Designing a minibinder for a Bacillaceae GAF domain

A histidine sits partway along the first helix of the target, a GAF domain-containing protein from Bacillaceae, with glutamines on one side and leucine, valine and acidic residues on the other. Facing it is a three-helix minibinder of 64 residues. Every structure here, and every judgment about binding, is computed rather than measured.

Target sequence: MENQMILQLLHDLLVDVPCEFAAIAIQIPKGSDVKWKHAAGNLNDKYKRITLRYGKGIAGRVISTGTPIHLDRFPDNIIGRDLEYPIMLAEKLISAYAVPILLNGSAKGVLMVGRRVKKPFQLHEQKAVRDYTNKLEKVVFSHD

Starting binder sequence: SEAERLQERLARRFERRVGRRLGAGTPLAERIVRQFRAFLADVARKHSLEDVKRFFREQIAKYQ

Predicted complex (target, then binder):
């Protein structure tokens, strides 16, 4: 039932921030690759097929740097080319805010929220997203 | 059944919350509510009746 609790929290994020898309990526334990594991508000299931190298894409960069990424209007002012951000393309996202989820002080996961219009996430919305990471850190890395 | 009643209660509470925050009847609100109802149906399909009831009761008890 922990996966159901995670999905419930993602649906709550859609309302509380508010936003159109919420998802969690996790770094694979036996490597450095990053995969999207959970989503709410998604248009399709393409996120399940995305694998990111360490330091690549929005989730790979959040994990490698340990710092949030905020995109005002994708693909404006991004590092690299838009093809390096497959989640933004797959979900037709324009604005995004992505924060690390910590395991023992290290960024091993990512919580991302997104919108399909240019509406950047305000500081109070960013705080709401970060507050959700505190709950998620306790369940997302459980040893099932 | 009780599980079906709990499921509908949770869905309607979520729908009212979405309506207050995002405006009832907007395309975004309708899509979010539809996806949440599909999520609840998936939970009910994939788990035992007792696990489903426990989960729905727990979510209702959390003031969402």
């Amino acid at each position: 039932m922990e996966n159901q609790m995670i999905l419930q929290l993602l649906h709550d994020l859609l309302v509380d921030v508010p936003c159109e898309f919420a998802a969690i990526a996790i770094q694979i334990p036996k490597g450095s690759d990053v995969k999207w594991k959970h989503a709410a508000g998604n248009l399709n299931d393409k996120y399940k097929r995305i694998t990111l190298r360490y330091g690549k894409g929005i989730a790979g960069r959040v994990i490698s740097t340990g710092t949030p990424i905020h995109l005002d209007r994708f693909p404006d002012n991004i590092i690299g080319r838009d093809l390096e951000y497959p989640i933004m393309l797959a979900e037709k996202l324009i604005s995004a805010y992505a924060v690390p989820i910590l395991l023992n002080g290290s960024a091993k996961g990512v919580l991302m929220v997104g919108r399909r219009v240019k509406k950047p996430f305000q500081l109070h919305e960013q705080k709401a997203v970060r507050d959700y990471t505190n709950k998620l850190e306790k369940v997302v890395f459980s040893h099932d | 059944s009780e599980a079906e009643r709990l499921q509908e209660r949770l869905a309607r509470r979520f729908e009212r919350r979405v309506g207050r925050r995002l405006g009832a009847g907007t395309p975004l609100a309708e899509r979010i509510v539809r996806q949440f109802r599909a999520f609840l149906a998936d939970v009910a399909r994939k788990h035992s009746l007792e696990d489903v009831k426990r989960f729905f009761r727990e979510q209702i008890a959390k003031y969402q």

That histidine is target His11. Substitutions always refer to the binder, and each mutant is built from and compared with the current lead, the best design so far.

The first mutant combines F55L and Q64M. Binder Phe55, in helix 3, rests on target Met1, Gln4 and Met5, while the binder's terminal Gln64 has no steady partner. In the prediction, this mutant seems to bind far less strongly than the starting design. No reliable pose emerges, so new contacts cannot be read. Leucine may be too small to cover the start of the target chain as the ring does.

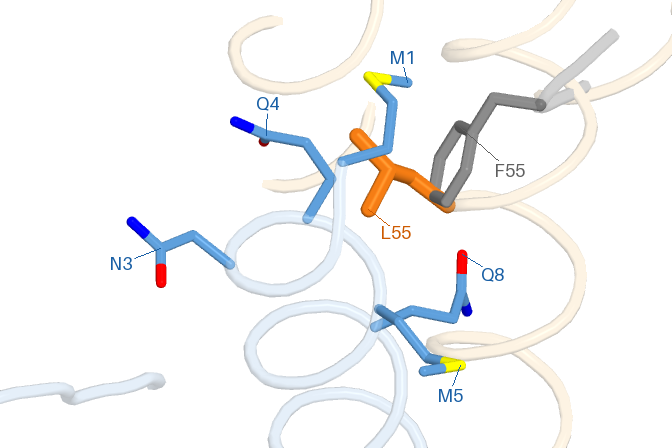
F55L overlaid on the lead's pose, with the old side chain gray, the new one orange, and target residues, including Met1, Gln4 and Met5, blue. Each close-up shows one of several predicted models, with close polar atoms joined by dashes; the description keeps to bonds found in a majority of the models.

Q35R and F39Y both alter helix 2. Binder Gln35 hydrogen-bonds to the backbone of target Gly41, and binder Phe39 lies among target Gln4, Leu7, Gln8 and His11. In silico, the pair should lower affinity sharply. The binding geometry is uncertain. Tyrosine's hydroxyl may not fit the enclosed site, or arginine may be too long to sit against the target backbone.

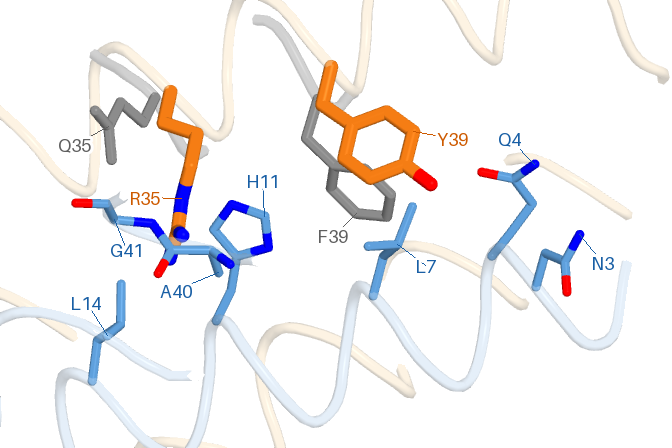
F39Y and Q35R overlaid on the lead's pose, near target Gln4, Leu7, His11 and Gly41.

F36L replaces a helix 2 ring that touches target Gln8 and His11, and K62V a helix 3 lysine with no lasting contact. This set is predicted to underperform the current lead by a wide margin. The mutant cannot be placed with confidence. Losing the ring is the likelier cause, since leucine offers the histidine no flat aromatic face.

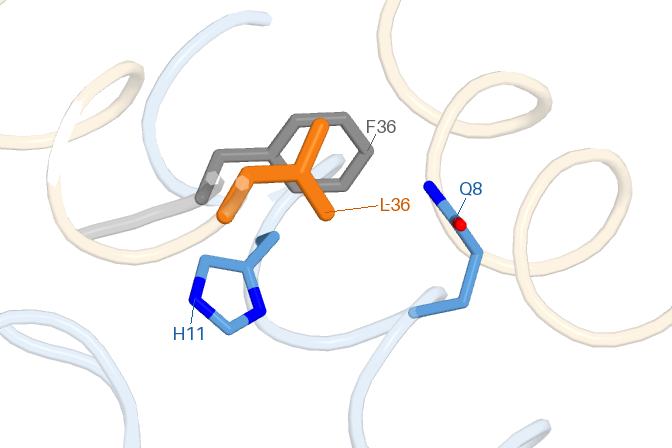
F36L overlaid on the lead's pose, beside target Gln8 and His11.

Consider R21K with I32T. Binder Arg21, in helix 1, lies against target Val15 and Asp16 and hydrogen-bonds to the latter's backbone, while binder Ile32, in helix 2, meets target Leu14. Modelled affinity is greatly lowered, and no dependable complex results. Threonine, smaller and more polar than isoleucine, plausibly makes a poor partner for leucine, although the two effects are not separated.

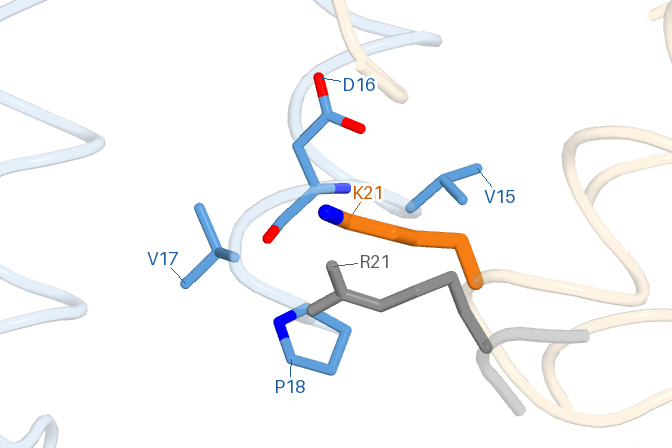
R21K overlaid on the lead's pose, near target Val15, Asp16 and Pro18.

F14I changes a helix 1 residue that covers target His11 and Val15, and L28I a helix 2 residue beside target Glu20. With these substitutions, the computed association seems to deteriorate severely. Binder Ile28 still reaches Glu20, but binder Ile14 has no steady contact. New interactions elsewhere, including a salt bridge from binder Lys62 to target Asp12 in place of the one from binder Arg17, apparently cannot make up for the missing ring.

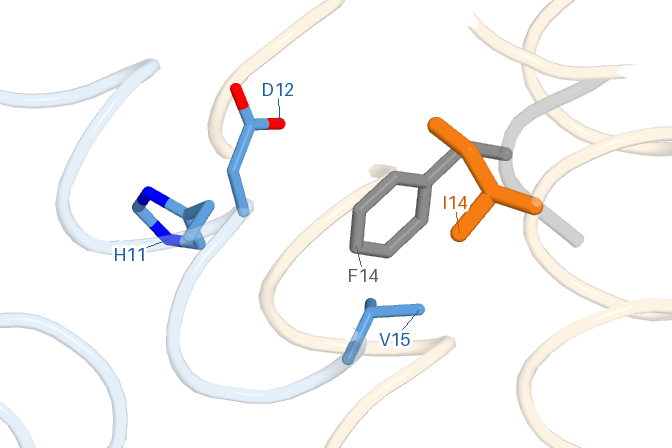
F14I with target His11, Asp12 and Val15.

R17I and L22F fall in helix 1, where binder Arg17 forms salt bridges with target Asp12 and Asp16, and binder Leu22 touches target Pro18. Predicted binding appears much weaker than the current lead's. There is no trustworthy pose to inspect, but isoleucine cannot pair with acidic side chains, and phenylalanine may crowd the proline.

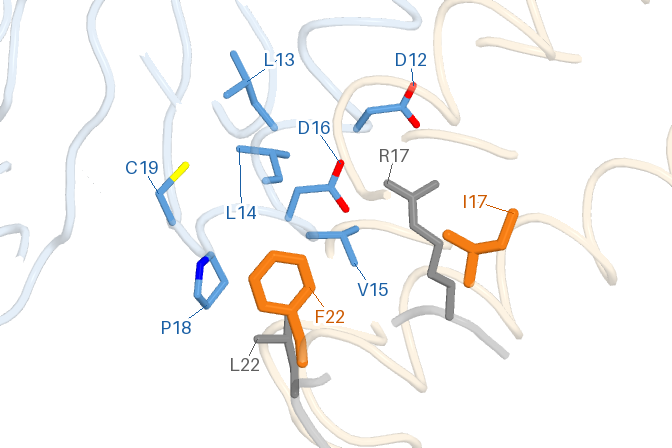
R17I and L22F overlaid on the lead's pose, near target Asp12, Asp16 and Pro18.

V18L and V43L lengthen two binder valines, the first in helix 1 against target Val15, the second in helix 2 against target Gln4. By calculation, they should reduce affinity substantially. Both leucines keep those partners, and binder Leu18 adds target Leu14. However, the salt bridges from binder Arg17 to target Asp12 and from binder Arg31 to target Glu20 disappear, suggesting that the extra bulk shifts neighbouring side chains.

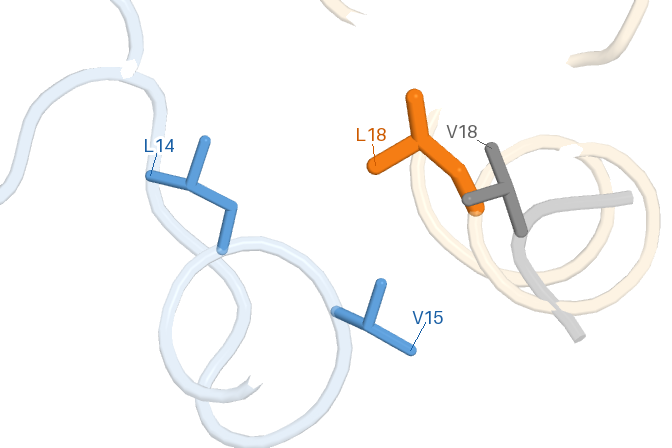
V18L with target Leu14 and Val15.

R21K now comes with Q35H. The original binder residues, Arg21 and Gln35, hydrogen-bond to the target backbone at Asp16 and Gly41, respectively. This set is predicted to outperform the current lead, and both substitutions are carried forward. Binder Lys21 rests on target Val15 and binder His35 on Gly41, without either backbone bond, while binder Tyr63 gains a hydrogen bond to target Gln8. These contacts do not clearly explain the gain. That lysine is tolerated here does point to I32T as the earlier problem.

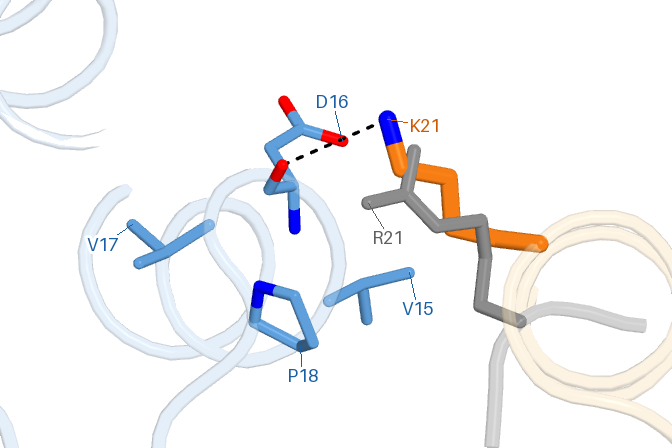
R21K with target Val15, Asp16 and Pro18.

Take V18Y with F39K. Binder Val18 touches target Val15, and binder Phe39 spans the target helix from Gln4 to His11. Relative to the new lead, expected affinity is much reduced, with no convincing pose. Lysine probably puts a charge where a nonpolar ring fits, and tyrosine may overfill the valine's space.

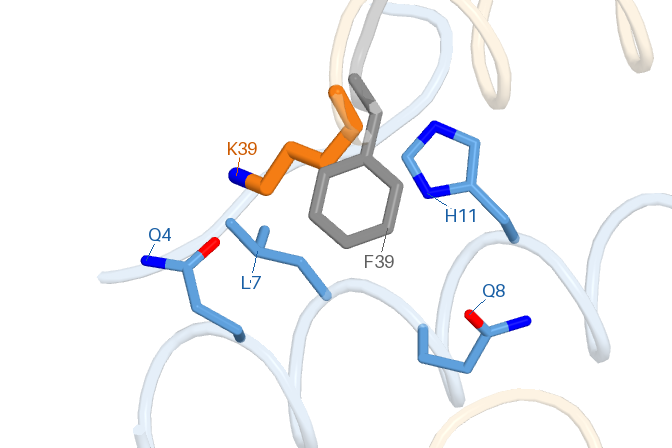
F39K overlaid on the lead's pose, among target Gln4, Leu7, Gln8 and His11.

F39H exchanges that same ring beside target Leu7 and His11, while Q59H alters a helix 3 contact with target Gln8. With this pair, modelled association seems to worsen drastically. The binder's placement is unresolved. Histidine is aromatic, but it is smaller and more polar than phenylalanine, so a ring alone may not suffice at binder position 39.

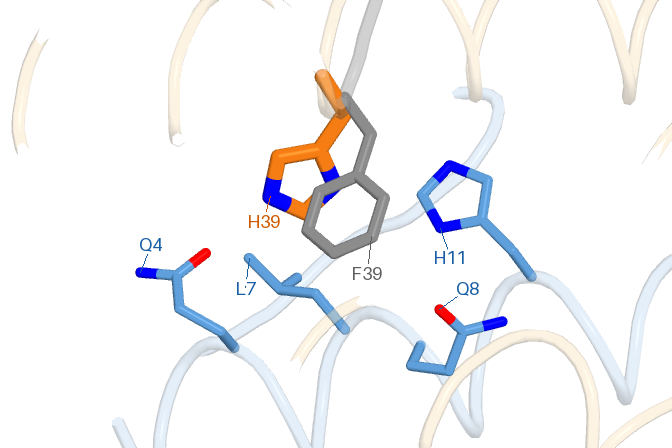
F39H overlaid on the lead's pose, among target Gln4, Leu7, Gln8 and His11.

L28H and F55E come next. In the current lead, binder Leu28 touches target Pro18 and Glu20, and binder Phe55 covers target Met1, Gln4 and Met5. It seems from the prediction that this mutant binds far less tightly. It has no well-defined pose. Glutamate is costly to strip of water and probably suits the methionines poorly, though the histidine may contribute too.

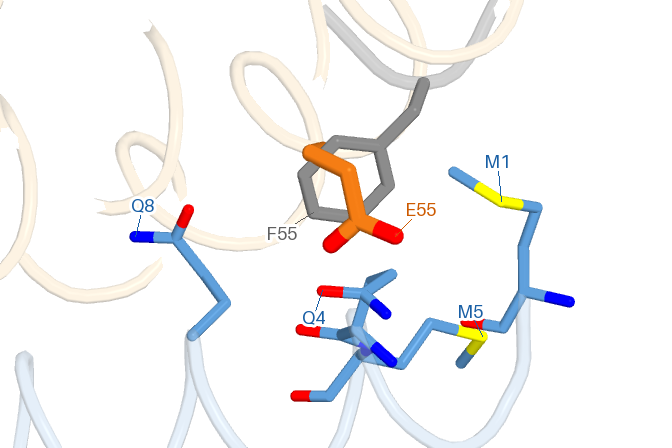
F55E overlaid on the lead's pose, near target Met1, Gln4 and Met5.

L22I reshapes the binder leucine on target Pro18, and F36Y adds a hydroxyl to the ring against target Gln8 and His11. In silico, these should raise affinity, and both join the current lead. Binder Ile22 keeps the proline contact, while binder Tyr36 preserves the ring's packing and adds a hydrogen bond to Gln8. That bond is a plausible source of the gain, but neither substitution is tested alone.

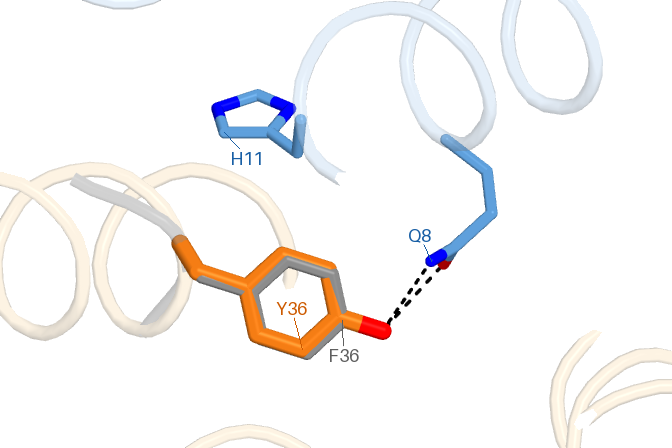
F36Y with target Gln8 and His11.

I32W enlarges the binder residue facing target Leu14, and Q59T shortens one facing target Gln8. The set is computed to fall far behind the current lead. Binder Thr59 retains its contact, and binder Trp32 reaches target Leu14, Val15 and Cys19. Yet binder Val18, Leu28 and His35 lose target Val15, Pro18 and Gly41, respectively. Tryptophan seems to gain its contacts by wedging its neighbours away.

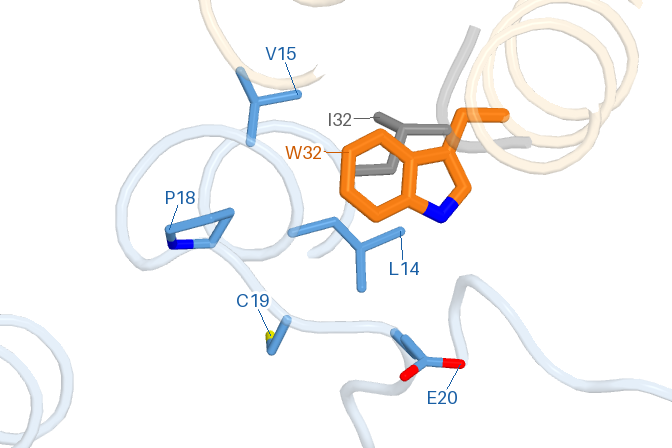
I32W with target Leu14, Val15 and Cys19.

Now consider V18L with I32F, at the binder residues that meet target Val15 and Leu14, respectively. Predicted affinity is lowered. Both contacts survive, binder Phe32 adds target Glu20, and binder Lys21 gains a hydrogen bond to the backbone of target Asp16. However, binder Leu28 and His35 lose their packing against the target, again suggesting that added bulk displaces neighbours.

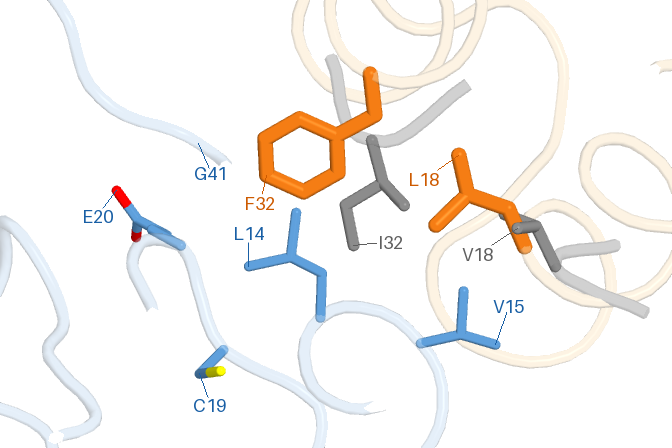
I32F and V18L with target Leu14, Val15 and Glu20.

F14L shrinks the binder residue over target His11 and Val15, while V18W enlarges its helix 1 neighbour, also on Val15. With these changes, predicted association seems to weaken greatly. Binder Trp18 keeps Val15, but binder Arg17 loses it, and binder Leu14 only grazes target Gln8. A ring one turn along the helix apparently cannot replace the one at position 14.

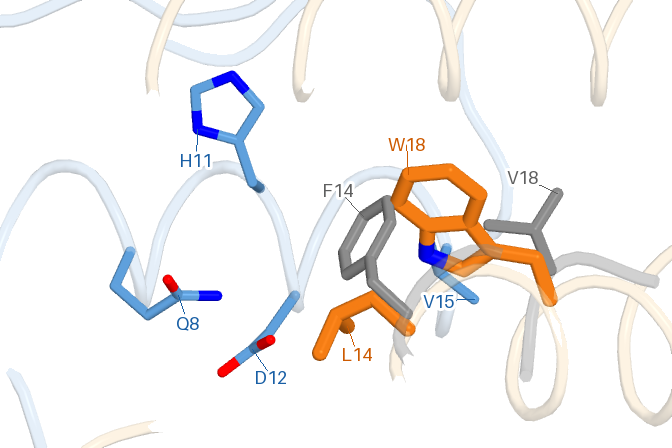
F14L and V18W with target Gln8, His11 and Val15.

F39Q replaces the binder ring among target Gln4, Leu7, Gln8 and His11, and Q59S trims another partner of Gln8. The mutant appears, as modelled, to bind far more weakly than the current lead. No credible arrangement emerges. Along with the other replacements of binder Phe39, this suggests that the site needs a nonpolar ring even though polar residues line it.

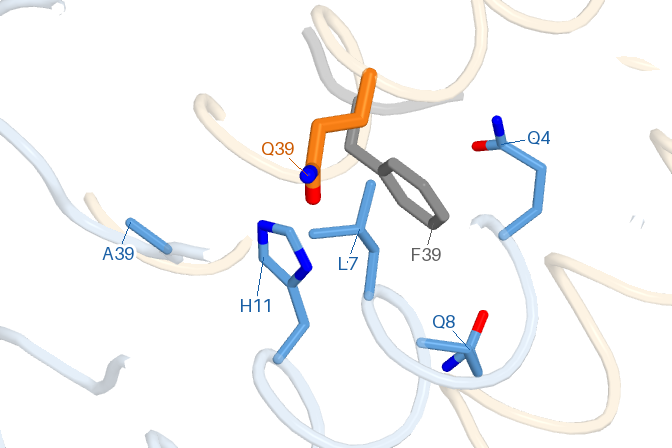
F39Q overlaid on the lead's pose, among target Gln4, Leu7, Gln8 and His11.

I32E puts an acid at the binder position touching target Leu14, and K62M replaces a lysine with no steady partner. Computationally, the pair should cut affinity steeply. The pose is unreliable, but glutamate would probably be ill-suited to the leucine and might be repelled by nearby target Glu20.

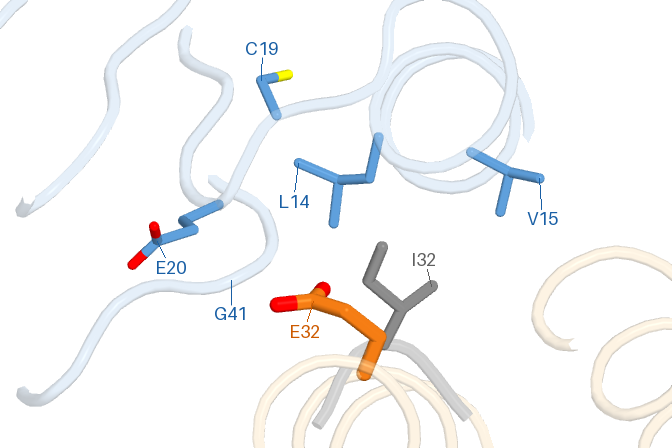
I32E with target Leu14, Val15 and Glu20.

The best design overall carries R21K, L22I, Q35H and F36Y. It is predicted to bind far better than the starting design, and its interface is modelled with confidence.

Final binder sequence: SEAERLQERLARRFERRVGRKIGAGTPLAERIVRHYRAFLADVARKHSLEDVKRFFREQIAKYQ

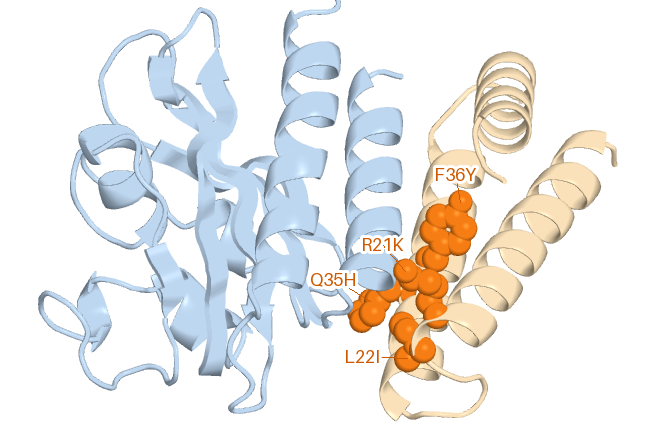
The whole final complex, with the target pale blue, the binder pale orange, and the side chains that differ from the start as orange spheres.

The predictions favor a binder that lays aromatic rings along the target's first helix: binder Phe55 over target Met1 and Met5, binder Phe39 between target Gln4 and His11, and binder Phe14 over target His11 and Val15. Binder Tyr36 adds a ring that also hydrogen-bonds to target Gln8. At the acidic end of the site, the favored design pairs binder Arg17 with target Asp12 and Asp16, and binder Arg31, never varied, with target Glu20.

Around target Leu14, Val15 and Pro18, the predictions favor compact nonpolar side chains, namely binder Val18, Ile22, Leu28 and Ile32, with binder Lys21 and His35 alongside. Because substitutions come in pairs, each individual preference remains an inference. Taken together, the predictions argue against removing the aromatic rings, making binder position 32 or 39 more polar, and enlarging binder position 18 or 32, even when the larger residue makes new contacts of its own.